The starting design is an 83-residue helical minibinder that lays its first helix against a helix and a neighboring strand of its target, 2-amino-4-hydroxy-6-hydroxymethyldihydropteridine pyrophosphokinase from Cytophagales. All structures and binding effects described here are computed, not measured.

Target sequence: MTGIYLLLGTNLGNKTKNLEKVIELLVANRVAIRRESSIYETAAWGIEDQPSFLNQVIEIETSRTPEKLLELLQQIESNMGRVKKIKWGERLIDIDILYFGDTIVDQEKLKIPHPEIQNRRFTLEPMVEIIPELVHPVLSLSQSEMLRACEDKLEVKHYEPVI

Starting design: SVFEENSKILVEVRKKYKELAEIAKKDPEAKAYAKEIRAYYKEQKKLVKKGKNNIGYQKKQQVILKKMYKILKKALKKFRKQQ

Predicted starting complex, target first:
Amino acid sequence: MTGIYLLLGTNLGNKTKNLEKVIELLVANRVAIRRESSIYETAAWGIEDQPSFLNQVIEIETSRTPEKLLELLQQIESNMGRVKKIKWGERLIDIDILYFGDTIVDQEKLKIPHPEIQNRRFTLEPMVEIIPELVHPVLSLSQSEMLRACEDKLEVKHYEPVI
Amino acid sequence: SVFEENSKILVEVRKKYKELAEIAKKDPEAKAYAKEIRAYYKEQKKLVKKGKNNIGYQKKQQVILKKMYKILKKALKKFRKQQ
């Protein structure tokens, strides 16, 4: 049985607090957390050498539709951006819907499964940690199979914060 | 559901642990409580990792989370007045 999986990402501010705040806000909005992956650290590449990213996958349970879940996630991202001033429209947190059970959504504003899952080591590592056997409903590959085939060379390390 | 209850408890445990951890920087007895909480946290994480869709593991997780909550509540009551 496939479930609902979110990818959390942050590279600004107190990164572990940002991840924890997302979970707090989800729970406050009647979203249950079924599983949490470890937190993974990846280097950021770019013109101005950005700080490293922390990524985490969580499995959730909600009565919301995919569209209503997206609305909530966008509200959380916006509220967290207003909590701390950020130059150039940078965000403290990115929240992506990876899977929503076996549902396939292909809308301009919402694509489920997320179109880049198979191309991102920082997504596949935490997915393999918590549900390696989950089959992608379009690609017909498990998370483990996609990780083995993944050409992304970006180094991904476990990050072990204190609670 | 059990997941919803566990999620709420875990959020509260994290908040209380953060407060205890600040106290523990300066208080060795508080540090011992913080170490105990970290051990329970690792235990409940193992249950979550193994449990996937098994309701029995979710209930075992809840027992541990409730125990952590009680320990944290007692510890914070003791140490807040010493600040």

Along binder helix 1, Phe3, Ser7, Lys8 and Val11 cover the target surface around Val27, Ile33 and Arg34. Binder Glu4, Arg14, Lys15 and Lys18 form salt bridges with target Arg30, Glu36, Glu24 and Glu20, respectively. Binder Tyr17 and, from helix 2, Arg38 and Tyr41 meet the target's C-terminal Val162 and Ile163, while the loop after helix 2 reaches target Arg34 and Arg35. Each step modifies the parent sequence, meaning the best design so far.

Step 1 combines S7M and Y41W. Binder Ser7 rests against target Val27 and Ile33 and hydrogen-bonds to the Ile33 backbone, while binder Tyr41 leans on target Ile163. Against the parent sequence, the prediction is far worse. No reliable pose emerges; either larger side chain could crowd the interface, and the pair does not separate their effects.

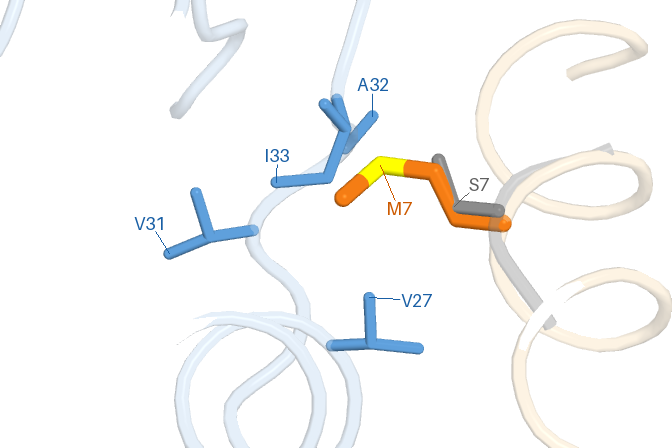
S7M overlaid on the parent pose near target Val27 and Ile33, with the old side chain gray, the new one orange and target residues blue. Each close-up shows one of several predicted models, with close polar atoms joined by dashes; the text follows the consensus of the predictions, so the two can differ.

Step 2 pairs S1R with Y17M. Binder Ser1 grazes target Glu61, and binder Tyr17 lies against target Val162 and Ile163. The variant is predicted to perform worse than the parent sequence. Its placement is uncertain, and although Tyr17 has more contact to lose, neither substitution can be blamed alone.

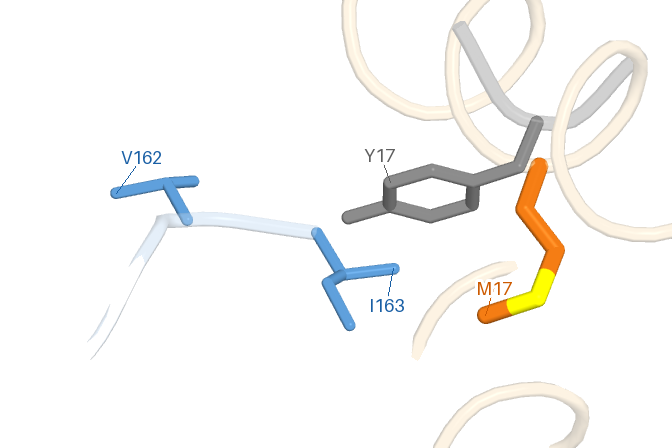
Y17M beside target Val162 and Ile163.

Step 3 makes S7F alone, replacing the serine that bonds to the backbone of target Ile33. The modelled interface is likely far worse than that of the parent sequence. The binder finds no dependable pose, probably because the ring cannot make that bond and needs more room than the site offers.

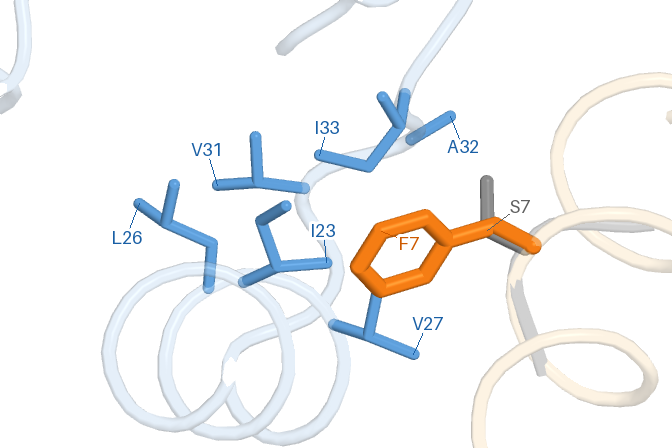
S7F overlaid on the parent pose among target Ile23, Leu26, Val27 and Ile33.

Step 4, Y17I, removes the ring lying on target Val162 and Ile163. Carrying it, the binder is impaired in predicted binding. Ile17 only brushes target Ile163, suggesting that a shorter, branched side chain cannot cover the target's tail.

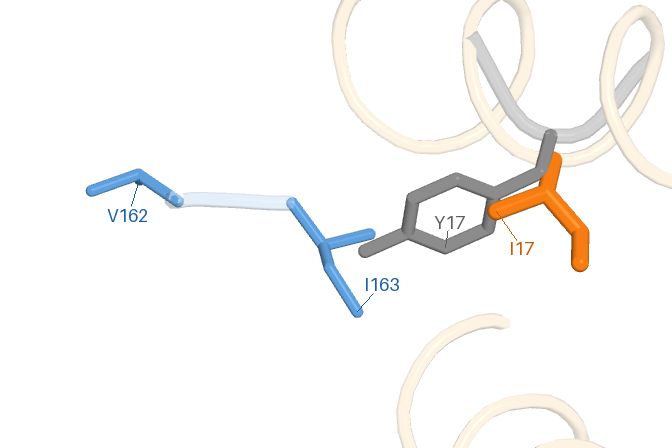
Y17I next to target Val162 and Ile163.

Step 5, K15E, reverses the charge of a lysine that lies along target Glu24 and forms a salt bridge with it. On this prediction, binding would be much weaker. No pose is well supported, and the likely cause is that an attraction becomes a repulsion between carboxylates.

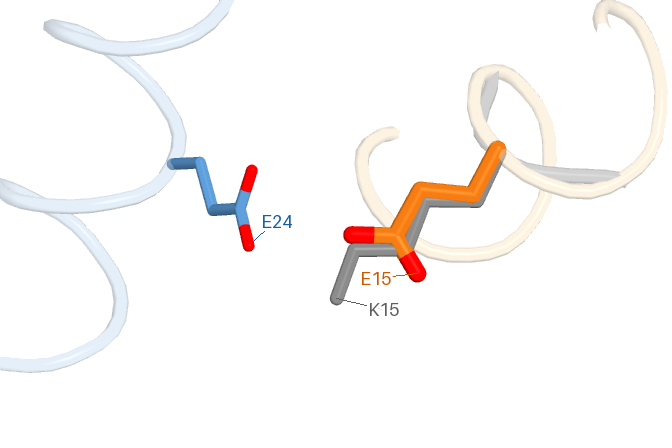
K15E overlaid on the parent pose opposite target Glu24.

Step 6 tries S7I at the serine tucked against target Val27 and Ile33. Relative to the parent sequence, the computed result is far worse. Again the binder cannot be placed reliably. Isoleucine would normally suit such nonpolar neighbors, so its bulk or the missing hydroxyl probably outweighs that match.

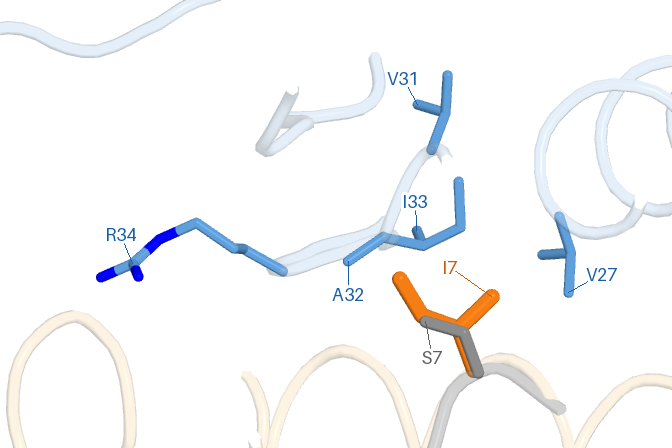
S7I overlaid on the parent pose near target Val27, Ile33 and Arg34.

Step 7, Y17F, takes the hydroxyl off the ring that contacts target Val162 and Ile163. The variant is expected to perform on par with the parent sequence, which is retained. Phe17 still sits on target Ile163, and binder Arg38 gains a hydrogen bond to that residue's backbone. The ring appears to matter more than its hydroxyl.

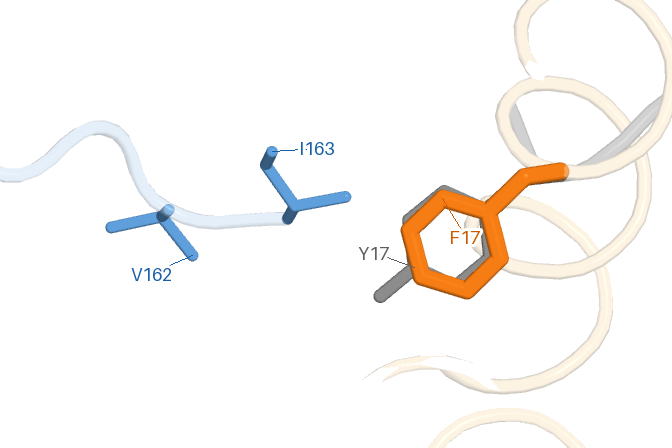
Y17F with target Val162 and Ile163.

Step 8 combines F3M and R14Y. Binder Phe3 rests on target Arg34, and binder Arg14 pairs with target Glu36. The computed interface is likely far poorer than the parent's. There is no trustworthy pose to inspect; losing the salt bridge is a plausible cause, but F3M may contribute.

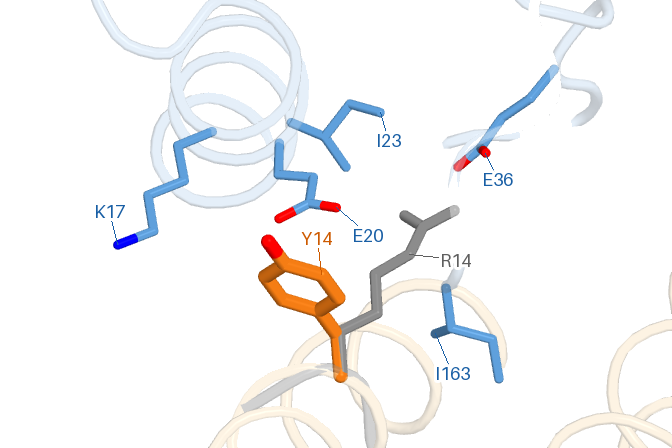
R14Y overlaid on the parent pose near target Glu20, Ile23 and Glu36.

Step 9, K18R, changes the lysine that forms a salt bridge with target Glu20. With it, the binder is greatly improved in predicted binding, and the variant becomes the parent sequence. Arg18 keeps the bridge, hydrogen-bonds to target Thr16 and lies against target Lys17. Its broad guanidinium group probably helps by serving several partners at once. Contacts also shift elsewhere: binder Asn53 moves its hydrogen bond from target Arg34 to Glu59, and binder Tyr17 leaves target Val162.

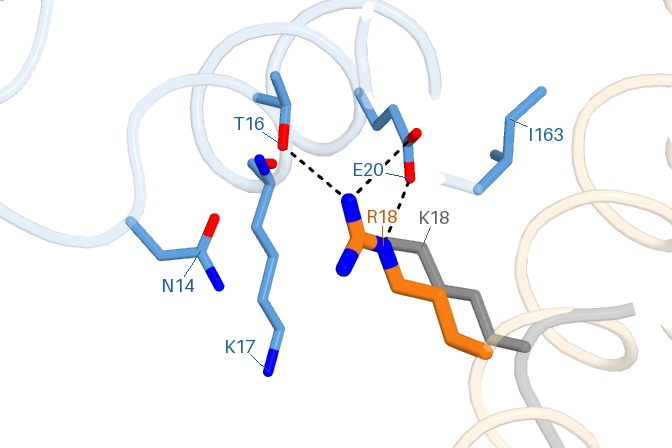
K18R with target Thr16, Lys17 and Glu20.

Step 10, G51W, replaces a loop glycine that just skims target Arg35. The prediction is that binding would be weaker. Trp51 finds no lasting partner, and binder Asn53 loses target Arg34 and Glu59, although some packing is gained elsewhere. The loop may depend on glycine's backbone freedom.

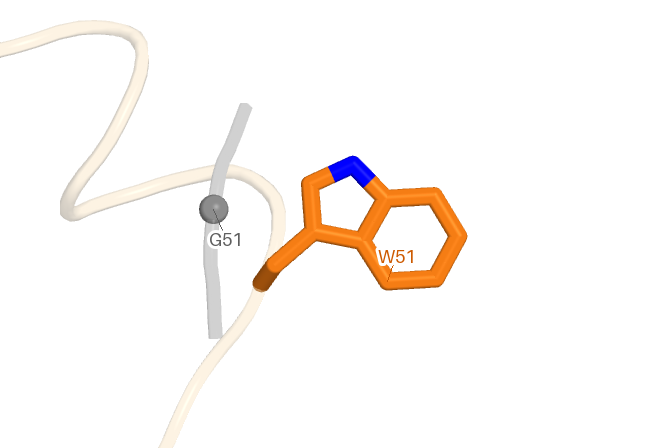
G51W in the binder loop, with no target residue close enough to draw.

Step 11 combines F3L and N53H. Binder Phe3 touches target Arg34, while binder Asn53 contacts target Arg34 and Arg35 and hydrogen-bonds to Glu59. Against the parent sequence, the prediction is better, and both substitutions are carried forward. Leu3 spreads over target Ala32, Arg34 and Glu61, and His53 both rests on and hydrogen-bonds to target Arg34. A closer fit around that arginine may explain the gain, which cannot be assigned to either substitution.

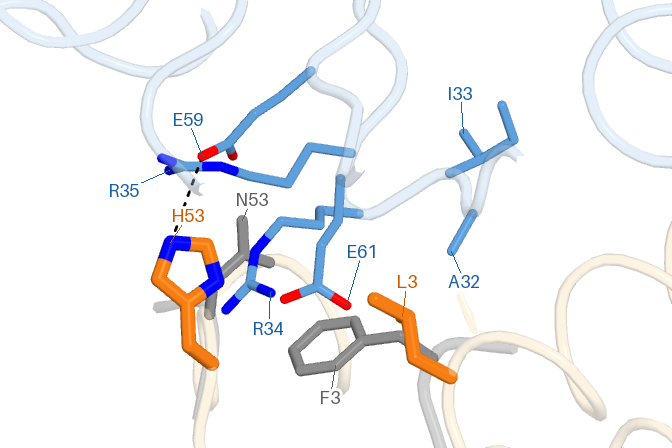
F3L and N53H around target Ala32, Arg34, Glu59 and Glu61.

Step 12 pairs S7L with R14N. Binder Ser7 contacts target Val27 and the Ile33 backbone, and binder Arg14 bridges to target Glu36 and touches Ile163. The variant is predicted to perform far worse than the parent sequence. It has no convincing pose, in line with the other bulky residues at position 7, though the lost charge may also count.

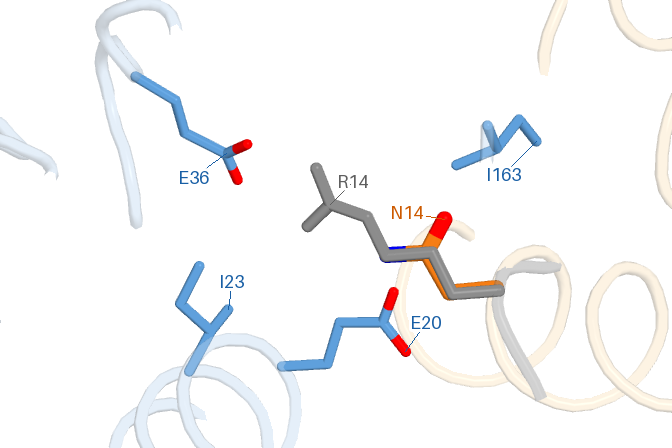
R14N overlaid on the parent pose near target Glu36 and Ile163.

Step 13, K45R, alters a helix 2 lysine in marginal contact with target Glu36 and Ser37. The modelled interface is likely about equal to the parent's, so lysine stays. Arg45 hydrogen-bonds to the backbone of target Glu36 and forms a salt bridge with target Glu129. The contacts do not explain why this brings no benefit.

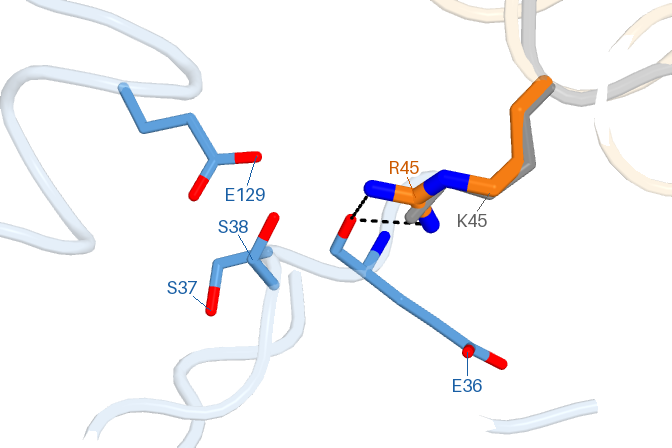
K45R with target Glu36, Ser37 and Glu129.

Step 14, R18K, restores lysine where arginine now engages target Thr16, Lys17, Glu20 and Val162. With this reversal, the binder's predicted binding is impaired. Lys18 keeps the bridge to target Glu20 and bonds to the Ile163 backbone but loses the other partners, suggesting that arginine supplies more than charge.

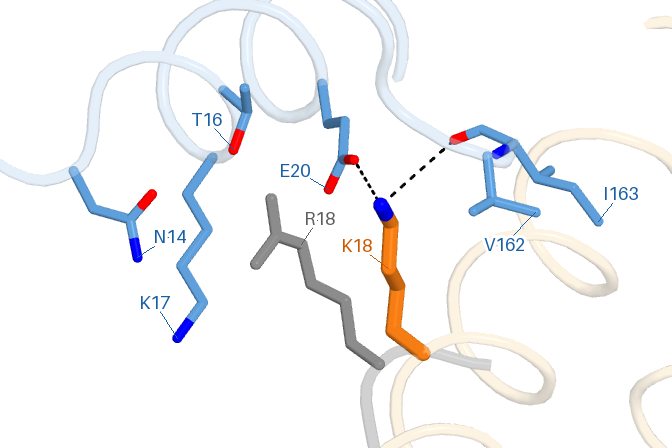
R18K among target Thr16, Lys17, Glu20 and Ile163.

Step 15, Y41I, replaces the helix 2 ring resting on target Ile163. As computed, it would weaken binding. Ile41 makes no persistent contact with the target, probably for lack of reach, and new contacts between binder His53 and target Arg35 do not appear to compensate.

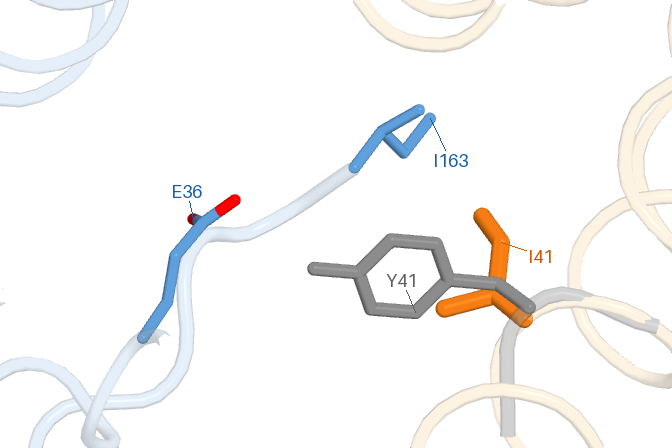
Y41I near target Glu36 and Ile163.

Step 16, K52A, trims a loop lysine that forms a salt bridge with target Glu133. Compared with the parent sequence, the computed result is better, and the substitution is kept. The bridge is gone, but Ala52 nestles against target Arg34 and Arg35, and its backbone hydrogen-bonds to Arg34. The small side chain may let the loop settle closer, outweighing an ion pair that water can readily replace.

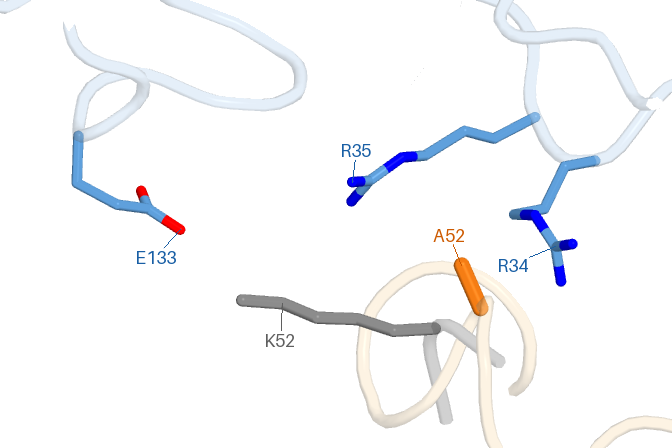
K52A with target Arg34, Arg35 and Glu133.

Step 17 combines R18Y and K45T. In this parent, binder Arg18 contacts target Lys17 and Glu20, and binder Lys45 bonds to the backbone of target Glu36. The variant is expected to perform far worse than the parent sequence. Tyr18 touches and hydrogen-bonds to target Glu20 without a salt bridge, and Thr45 holds no consistent contact. Removing two positive charges near glutamates probably hurts, in unknown shares.

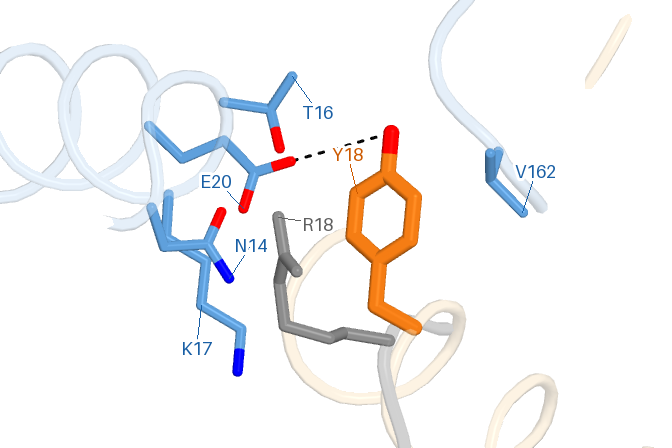
R18Y beside target Thr16, Lys17 and Glu20.

The best design of the series carries F3L, K18R, K52A and N53H. It is predicted to bind far better than the starting design, with a confidently modelled interface.

Final design: SVLEENSKILVEVRKKYRELAEIAKKDPEAKAYAKEIRAYYKEQKKLVKKGAHNIGYQKKQQVILKKMYKILKKALKKFRKQQ

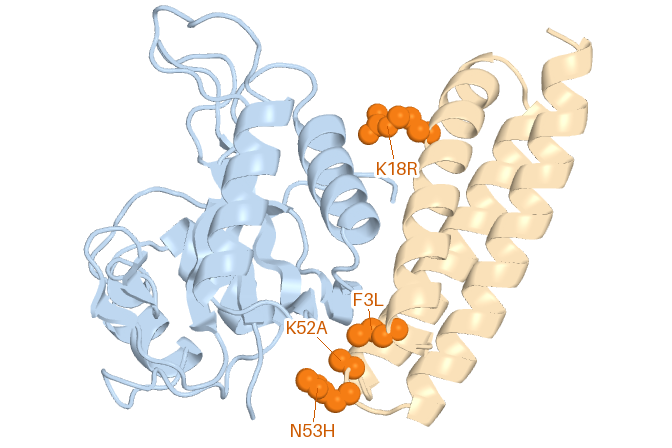
The final complex, with the target pale blue, the binder pale orange and the side chains that differ from the start as orange spheres.

For this target, the predictions favor a first helix with serine at binder position 7, close to target Val27 and bonded to the Ile33 backbone. They also favor positive side chains facing the target's glutamates: lysine at 15 for Glu24, arginine in preference to lysine at 18 for Glu20, and probably arginine at 14 for Glu36, although that position is never changed alone. The target's C-terminal tail is best met by aromatic rings, tyrosine or phenylalanine at binder position 17 and tyrosine at 41. Around target Arg34 and Arg35, the favored binder has Gly51, a small Ala52, and Leu3 together with His53. The predictions argue against bulky hydrophobic residues at 7, a negative charge at 15, isoleucine in place of either tyrosine, and tryptophan at 51.